Target, a DUF4325 domain-containing protein: MQDLKIKEIVGDKCTGYNEGKRLFTILDSFLSKGISANVDMDGVVFASSSFFNAAFGELVLKYDIPFLRERLKFDKLSNKDKFLLSKSISLAKKVKEESTSDFSKATPASI

Starting nanobody, numbered sequentially: DVQLQESGGGLVQAGGSLRLSCAASGSVDSLIAMGWWRQAPGKEREFVARIARSGDTKLADSVKGRFTISIDSAENTLALQMNRLKPEDTAVYYCFALVDGRYWGQGTQVTVSS

Backbone model:
């Protein structure tokens, strides 16, 4: 298992897409080889929805949820970080479900 | 808010090609993915293709090998290249974006004649 200290990789402020993409690239390089990773948010003082969407929302679109659950661990997340992470995962899971026959029975909402 | 504008629909003979485009504007900093759904007359809307902001793609089985989804150089402009079109591909094609929620375009008509 690789221990990833996010502050050392992208800094103490994970402000947007570029920081998220850097983390995604590192995680994808491990996960594509079946290597587990621990995401340690210690010392990170700010993380945006753009960061979590780019780093983890896109992983959910690429990998199976059971595969990610087994290989991707999180440490030292604030309550706000947990909320934003959970939202990113939930949004991406909904798109995966909508990419099957299950969503075909629902009318897309306006807006 | 996010606004989606489709273009490139039209009438084409079976075996022909069309290229759809979708321009996304507004608050797209949190964009996760874009894609296309379609709805034929008398049928439910169905998934066609999606592409993650990073470039990973998924296509419906019915269009694999015929359709290609991409994001153009602007990253906020989605394209669907549709080759070897069949009458069964006739539908309104809706652009879709996943950002902080789900967003839909107004749709563009694709008609494939025999």
């Amino acid at each position: 298992m690789q221990d990833l200290k996010i502050k050392e990789i992208v800094g103490d402020k994970c402000t947007g897409y570029n920081e998220g993409k850097r983390l995604f690239t590192i995680l994808d390089s491990f996960l594509s080889k079946g290597i587990s990773a621990n995401v340690d948010m210690d010392g990170v003082v700010f993380a945006s929805s753009s960061f979590f969407n780019a780093a983890f929302g896109e992983l959910v679109l690429k990998y199976d949820i059971p595969f990610l659950r087994e290989r991707l661990k999180f440490d030292k997340l604030s309550n706000k970080d947990k909320f934003l992470l959970s939202k990113s995962i939930s949004l991406a899971k909904k798109v995966k479900e909508e990419s099957t026959s299950d969503f075909s029975k629902a009318t897309p909402a306006s807006i | 808010d996010v606004q989606l504008q489709e273009s490139g629909g039209g009438l084409v003979q079976a075996g022909g090609s069309l290229r759809l485009s979708c321009a996304a504007s507004g608050s797209v900093d949190s964009l996760i993915a874009m894609g296309w759904w379609r709805q034929a007359p008398g049928k439910e809307r169905e998934f066609v293709a999606r592409i993650a902001r990073s470039g990973d793609t998924k296509l419906a089985d019915s269009v694999k090998g015929r359709f290609t989804i991409s994001i153009d150089s602007a990253e906020n402009t989605l394209a669907l290249q549709m080759n070897r079109l069949k009458p069964e591909d006739t539908a309104v094609y809706y652009c879709f974006a996943l950002v902080d929620g789900r967003y839909w375009g107004q749709g563009t008509q694709v008609t494939v004649s025999s």

All structures and outcomes here are computed predictions, not measurements.

## Candidate 1

Problem: True or false: A33E+D56E is predicted to weaken binding relative to the template (the best design so far).

Solution: True, greatly. CDR1's A33 only grazes target L61, and CDR2's D56 target K62. The mutant cannot be placed reliably, perhaps because charge suits the leucine's surroundings poorly.

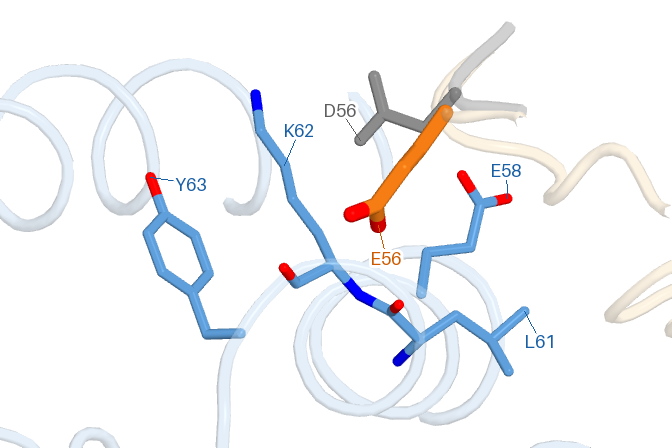
D56E, overlaid on the template's pose near target E58, L61 and K62, with the old side chain gray, the new orange and target residues blue. Dashes in these pictures mark polar contacts in a single prediction; the text goes by what most predictions agree on, which may be fewer bonds.

## Candidate 2

Problem: What's the predicted binding verdict on S30Y+Y103W?

Solution: Unfavorable: far weaker. CDR1's S30 hydrogen-bonds to target S49, S50 and N53, while CDR3's Y103 makes no lasting contact. No dependable pose emerges; tyrosine may crowd the polar site.

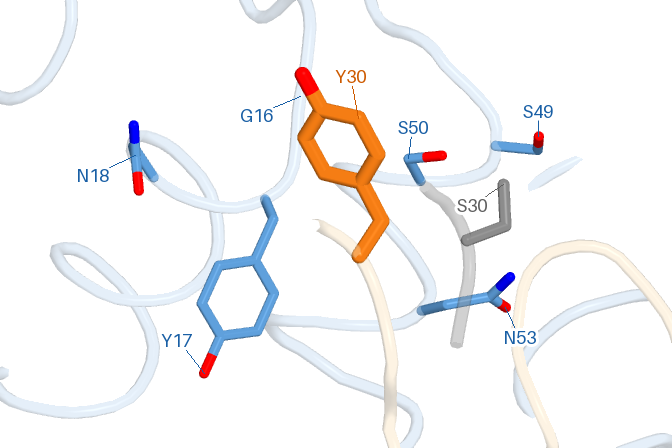
S30Y near target S49, S50 and N53.

## Candidate 3

Problem: Say we engineer R53N+S54G into CDR2. Predicted gain, loss, or no real change?

Solution: Loss. Asparagine keeps arginine's contact with target Y17. Glycine keeps the backbone hydrogen bond to target E58 but lacks serine's side-chain bond. Either mutation could be responsible.

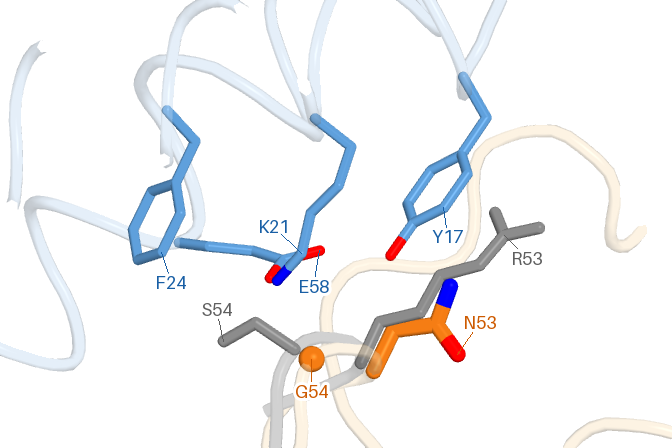
R53N+S54G near target Y17 and E58.

## Candidate 4

Problem: True or false: R53N+K58S lowers predicted binding.

Solution: True, sharply. In CDR2, R53 rests against target Y17 and K58 against target S99. Shortening both may remove support, and the pose becomes uncertain.

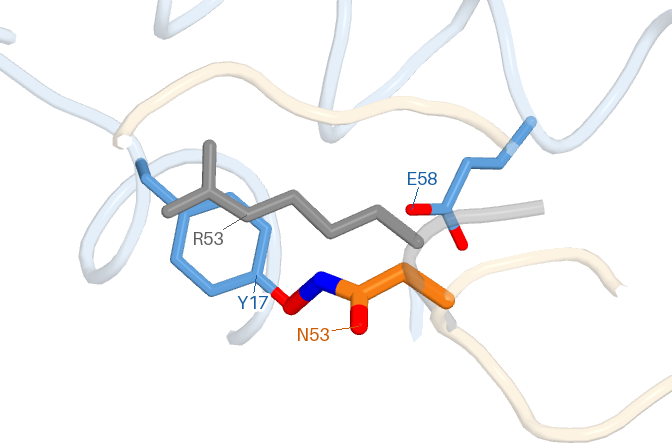
R53N near target Y17 and E58.

## Candidate 5

Problem: What's the predicted verdict on D29N+I32L in CDR1?

Solution: Favorable: stronger binding. Position 29 keeps its backbone bond to target S50. Isoleucine touches target N53 and L61; leucine adds G57, E58 and A92, suggesting that branching farther from the backbone fits better. Binder V99 also gains a backbone bond to target N53. This pair enters the template.

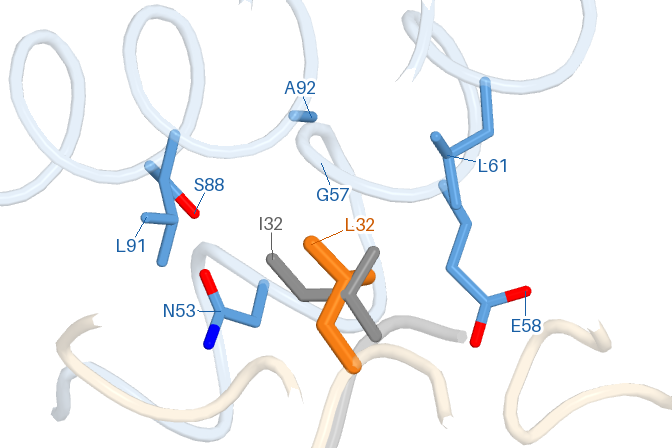
I32L among target N53, G57, E58, L61 and A92.

## Candidate 6

Problem: Say we introduce L32I+G101S. Is a gain, a loss, or no real change expected?

Solution: A large loss, with no trustworthy pose. Restoring isoleucine probably sacrifices leucine's broader packing, though CDR3's G101, which just brushes target L91, may also need to stay small.

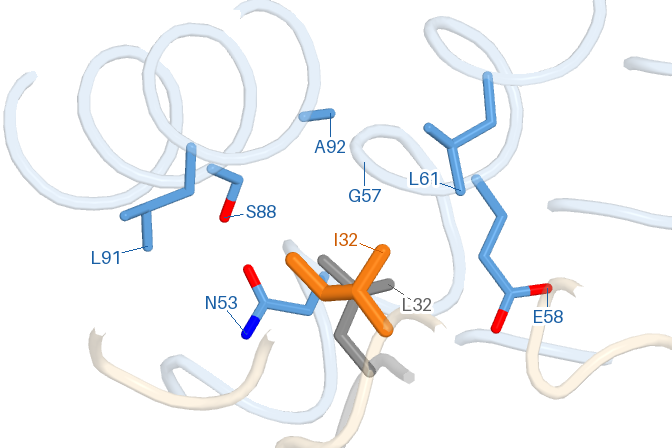
L32I near target N53, L61 and A92.

## Candidate 7

Problem: True or false: with S30N+R53P, modelled binding falls below the template's.

Solution: True, far below. S30's backbone bonds to target N53, and R53 meets target Y17. The mutant's placement is unresolved; proline may distort CDR2.

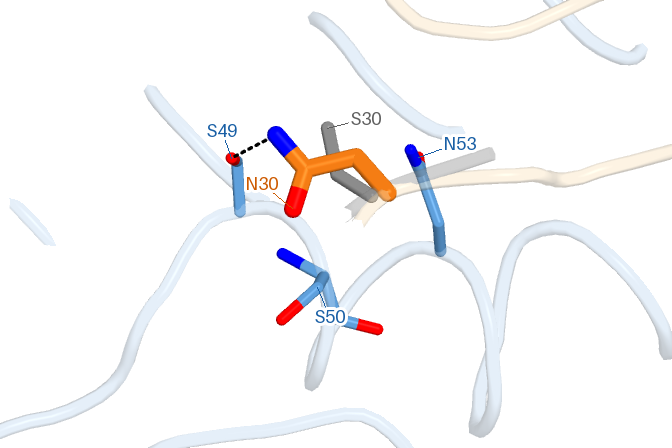
S30N near target S49, S50 and N53.

## Candidate 8

Problem: How does predicted binding fare with L32I+V99D?

Solution: Unfavorably: much weaker, without a reliable pose. Beyond surrendering leucine, this puts charge at CDR3's V99, whose backbone bonds to target N53. Partly burying aspartate could be costly.

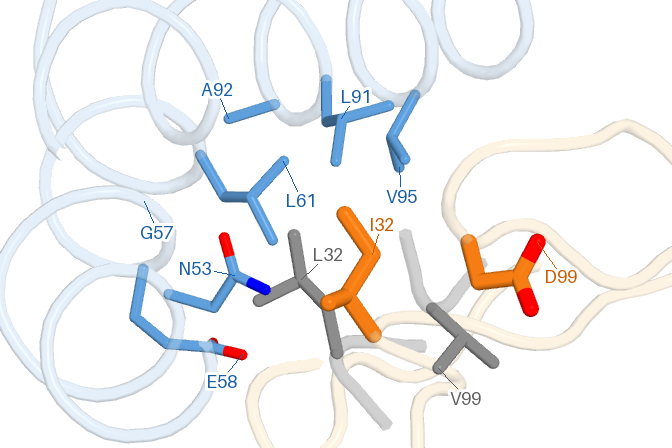
L32I+V99D near target N53, L61, L91 and V95.

## Candidate 9

Problem: Suppose CDR2 carries R50G+R53S. Predicted gain, loss, or no real change?

Solution: A heavy loss. R50 hydrogen-bonds to target S99, and R53 lies against target Y17. The short replacements probably lack that reach, and no convincing complex emerges.

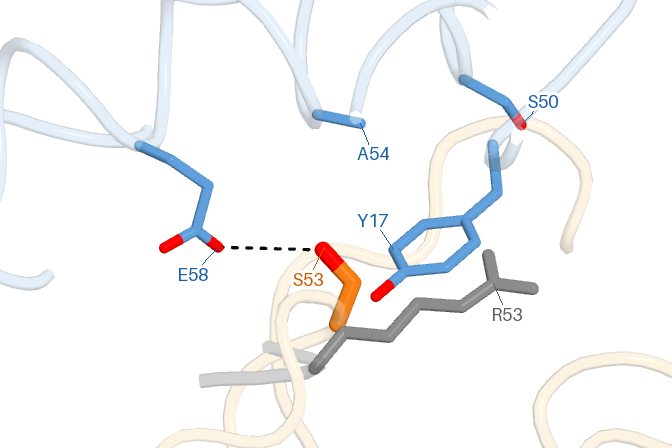
R53S near target Y17 and E58.

## Candidate 10

Problem: True or false: S54G+L98V weakens predicted binding.

Solution: False; it is predicted to bind far better. Glycine retains only the backbone bond to target E58, and CDR3's V98 touches target L91 and V95 as leucine did. Binder L32 now reaches target L91, S30 bonds to target S50's backbone, and D56 meets target K62, although binder F96 and R102 leave target V95.

Smaller side chains may let the loops settle closer. S54G also appears in candidate 3, so its partner or background evidently matters. Both mutations join the template.

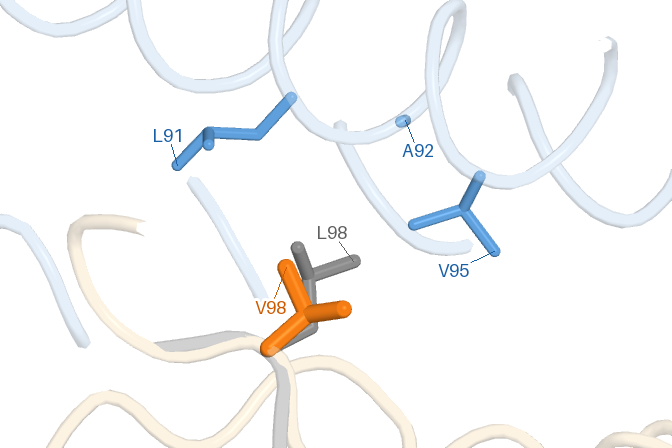
L98V near target L91, A92 and V95.

## Candidate 11

Problem: What's the computed binding verdict on R53T+G54L?

Solution: Unfavorable: far weaker. Threonine still meets target Y17, and both new residues bond to target E58 through their backbones. Leucine adds target Y17, K21, F24 and A54. Yet the binder shifts, separating its L32 from target L91 and its R50 from target S99. The added bulk may pry it away.

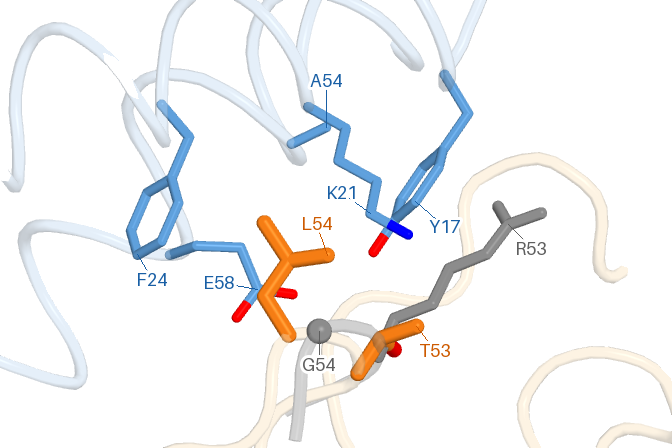
R53T+G54L near target Y17, K21, F24 and E58.

## Candidate 12

Problem: Say we make S30D+L32I. Predicted gain, loss, or no real change?

Solution: A large loss. The pose moves: aspartate bonds to target S50 but loses serine's hold on S49 and N53. Isoleucine keeps target N53 and L91, abandoning G57, E58, L61 and A92.

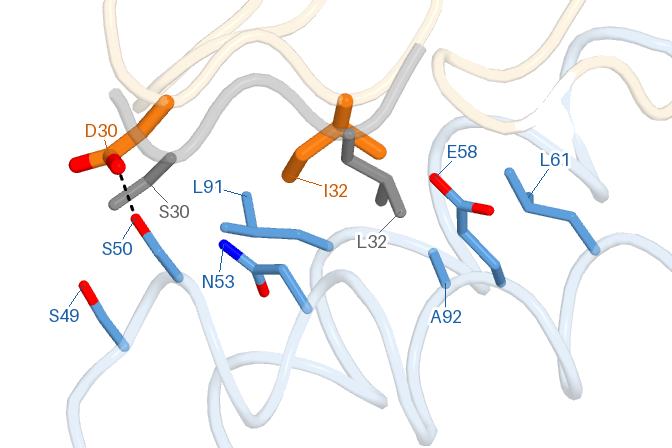
S30D+L32I near target S50, N53, L61 and L91.

## Candidate 13

Problem: True or false: S30N+L32I is expected to bind less well than the template.

Solution: True, much less well. Both of CDR1's main footholds change, and no credible pose remains. Asparagine may be too large for serine's place beside target S49 and S50.

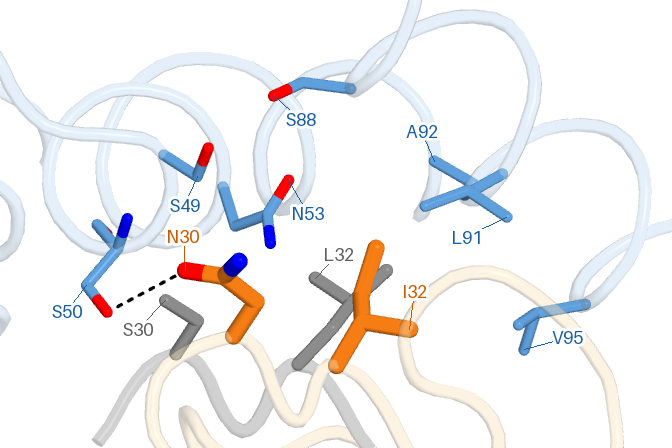
S30N+L32I near target S49, S50, N53 and L91.

## Candidate 14

Problem: What's the predicted verdict on S30D+A33T?

Solution: Unfavorable: weaker binding. Aspartate bonds to target S49, S50 and N53, and threonine touches target V95, but binder R102 loses packing against target E98. These contacts do not clearly explain the decline, which is milder than when S30D accompanies L32I.

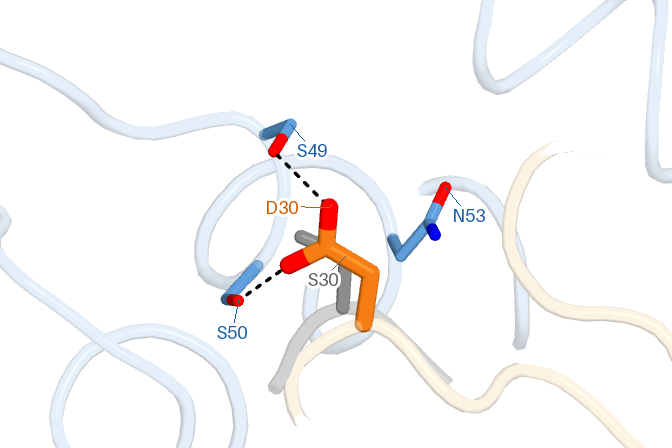
S30D near target S49, S50 and N53.

## Candidate 15

Problem: Suppose we build L32W+R102K. Modelled gain, loss, or no real change?

Solution: A steep loss. Tryptophan keeps leucine's contacts except target L91. In CDR3, lysine trades arginine's salt bridge to target E98 and bond to S110 for target L91, F103 and S104. The binder shifts, engaging the target's tail with its N-terminus while its N29 and S30 lose hydrogen bonds, apparently a poor exchange.

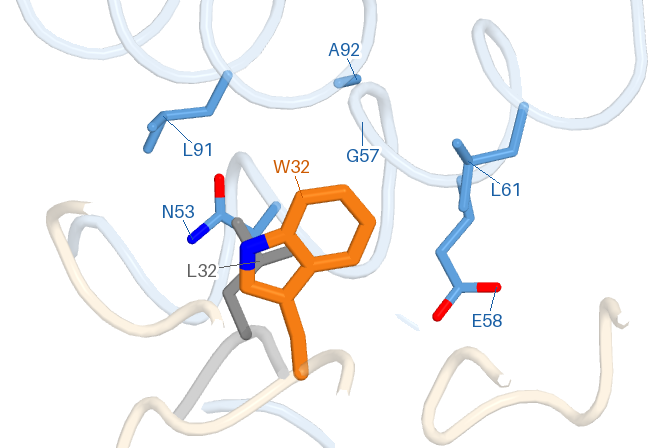
L32W near target N53, L61, L91 and A92.

## Candidate 16

Problem: True or false: R53F+R102N reduces predicted binding.

Solution: True, severely, and the pose is indeterminate. Phenylalanine might suit arginine's spot against target Y17, but neutral asparagine cannot reproduce R102's salt bridge to target E98.

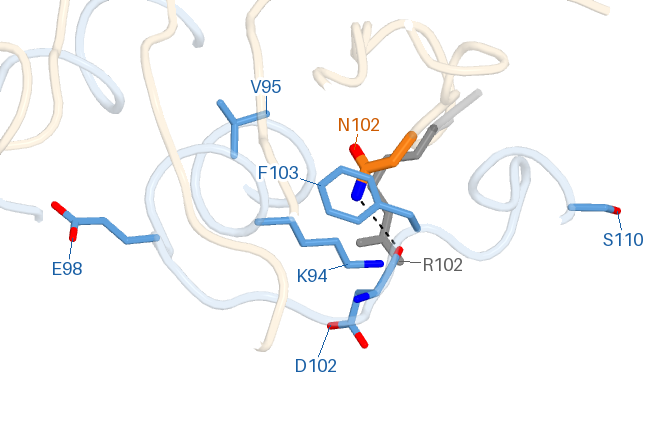
R102N near target E98 and S110.

## Candidate 17

Problem: What verdict is expected for A33I+R50K?

Solution: Unfavorable: far weaker predicted binding, with no settled pose. Isoleucine may crowd alanine's space near target L61, while lysine may miss arginine's hydrogen bond to target S99.

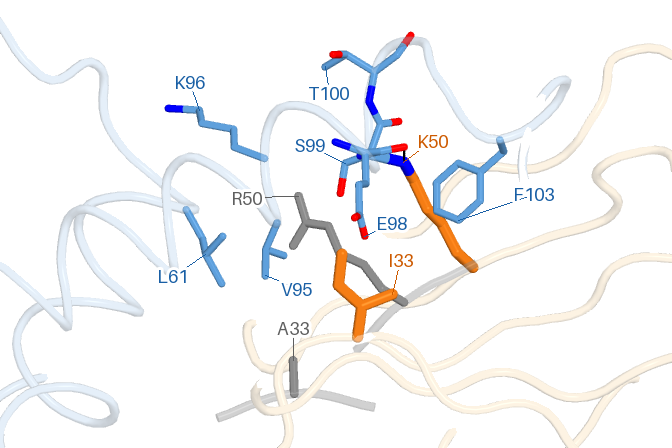
A33I+R50K near target L61, V95 and S99.

## Candidate 18

Problem: Say we engineer L32I+R53G. Predicted gain, loss, or no real change?

Solution: A large loss, leaving the placement unclear. Isoleucine probably thins the packing around target L61, and glycine offers target Y17 no side chain.

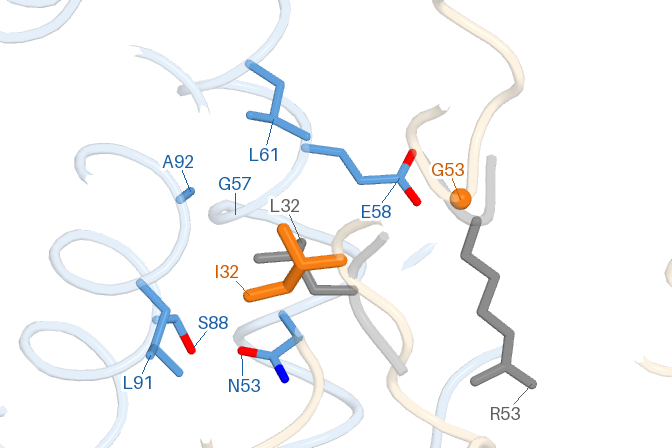
L32I+R53G, with target N53, E58, L61 and A92.

## What the target wants

The best design is candidate 10, carrying D29N+I32L+S54G+L98V and predicted to bind far better than the start: DVQLQESGGGLVQAGGSLRLSCAASGSVNSLLAMGWWRQAPGKEREFVARIARGGDTKLADSVKGRFTISIDSAENTLALQMNRLKPEDTAVYYCFAVVDGRYWGQGTQVTVSS

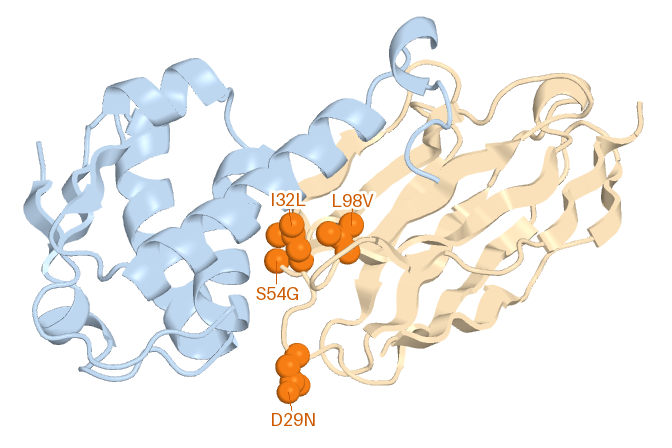
The final complex, target pale blue and binder pale orange, with changed side chains as orange spheres.

Because mutations come in pairs, individual preferences are inferences. The predictions favor leucine at binder position 32, spanning target N53, G57, E58, L61, L91 and A92, and a compact, nonpolar valine at 98 against target L91 and V95. They favor small residues at binder positions 30, 33 and 54: serine beside target S49 and S50, alanine near L61, and glycine at E58. Binder N29 and V99 add backbone hydrogen bonds.

They also favor keeping the binder's arginines: R50 for target S99, R53 for target Y17 and R102 for target E98. Framework W37, E44, R45, F47 and W104, never varied, cover the target's C-terminal stretch.

The predictions argue against replacing those arginines, isoleucine or tryptophan at 32, aspartate at 99, and larger side chains at 30, 33 or 54, even where these add contacts.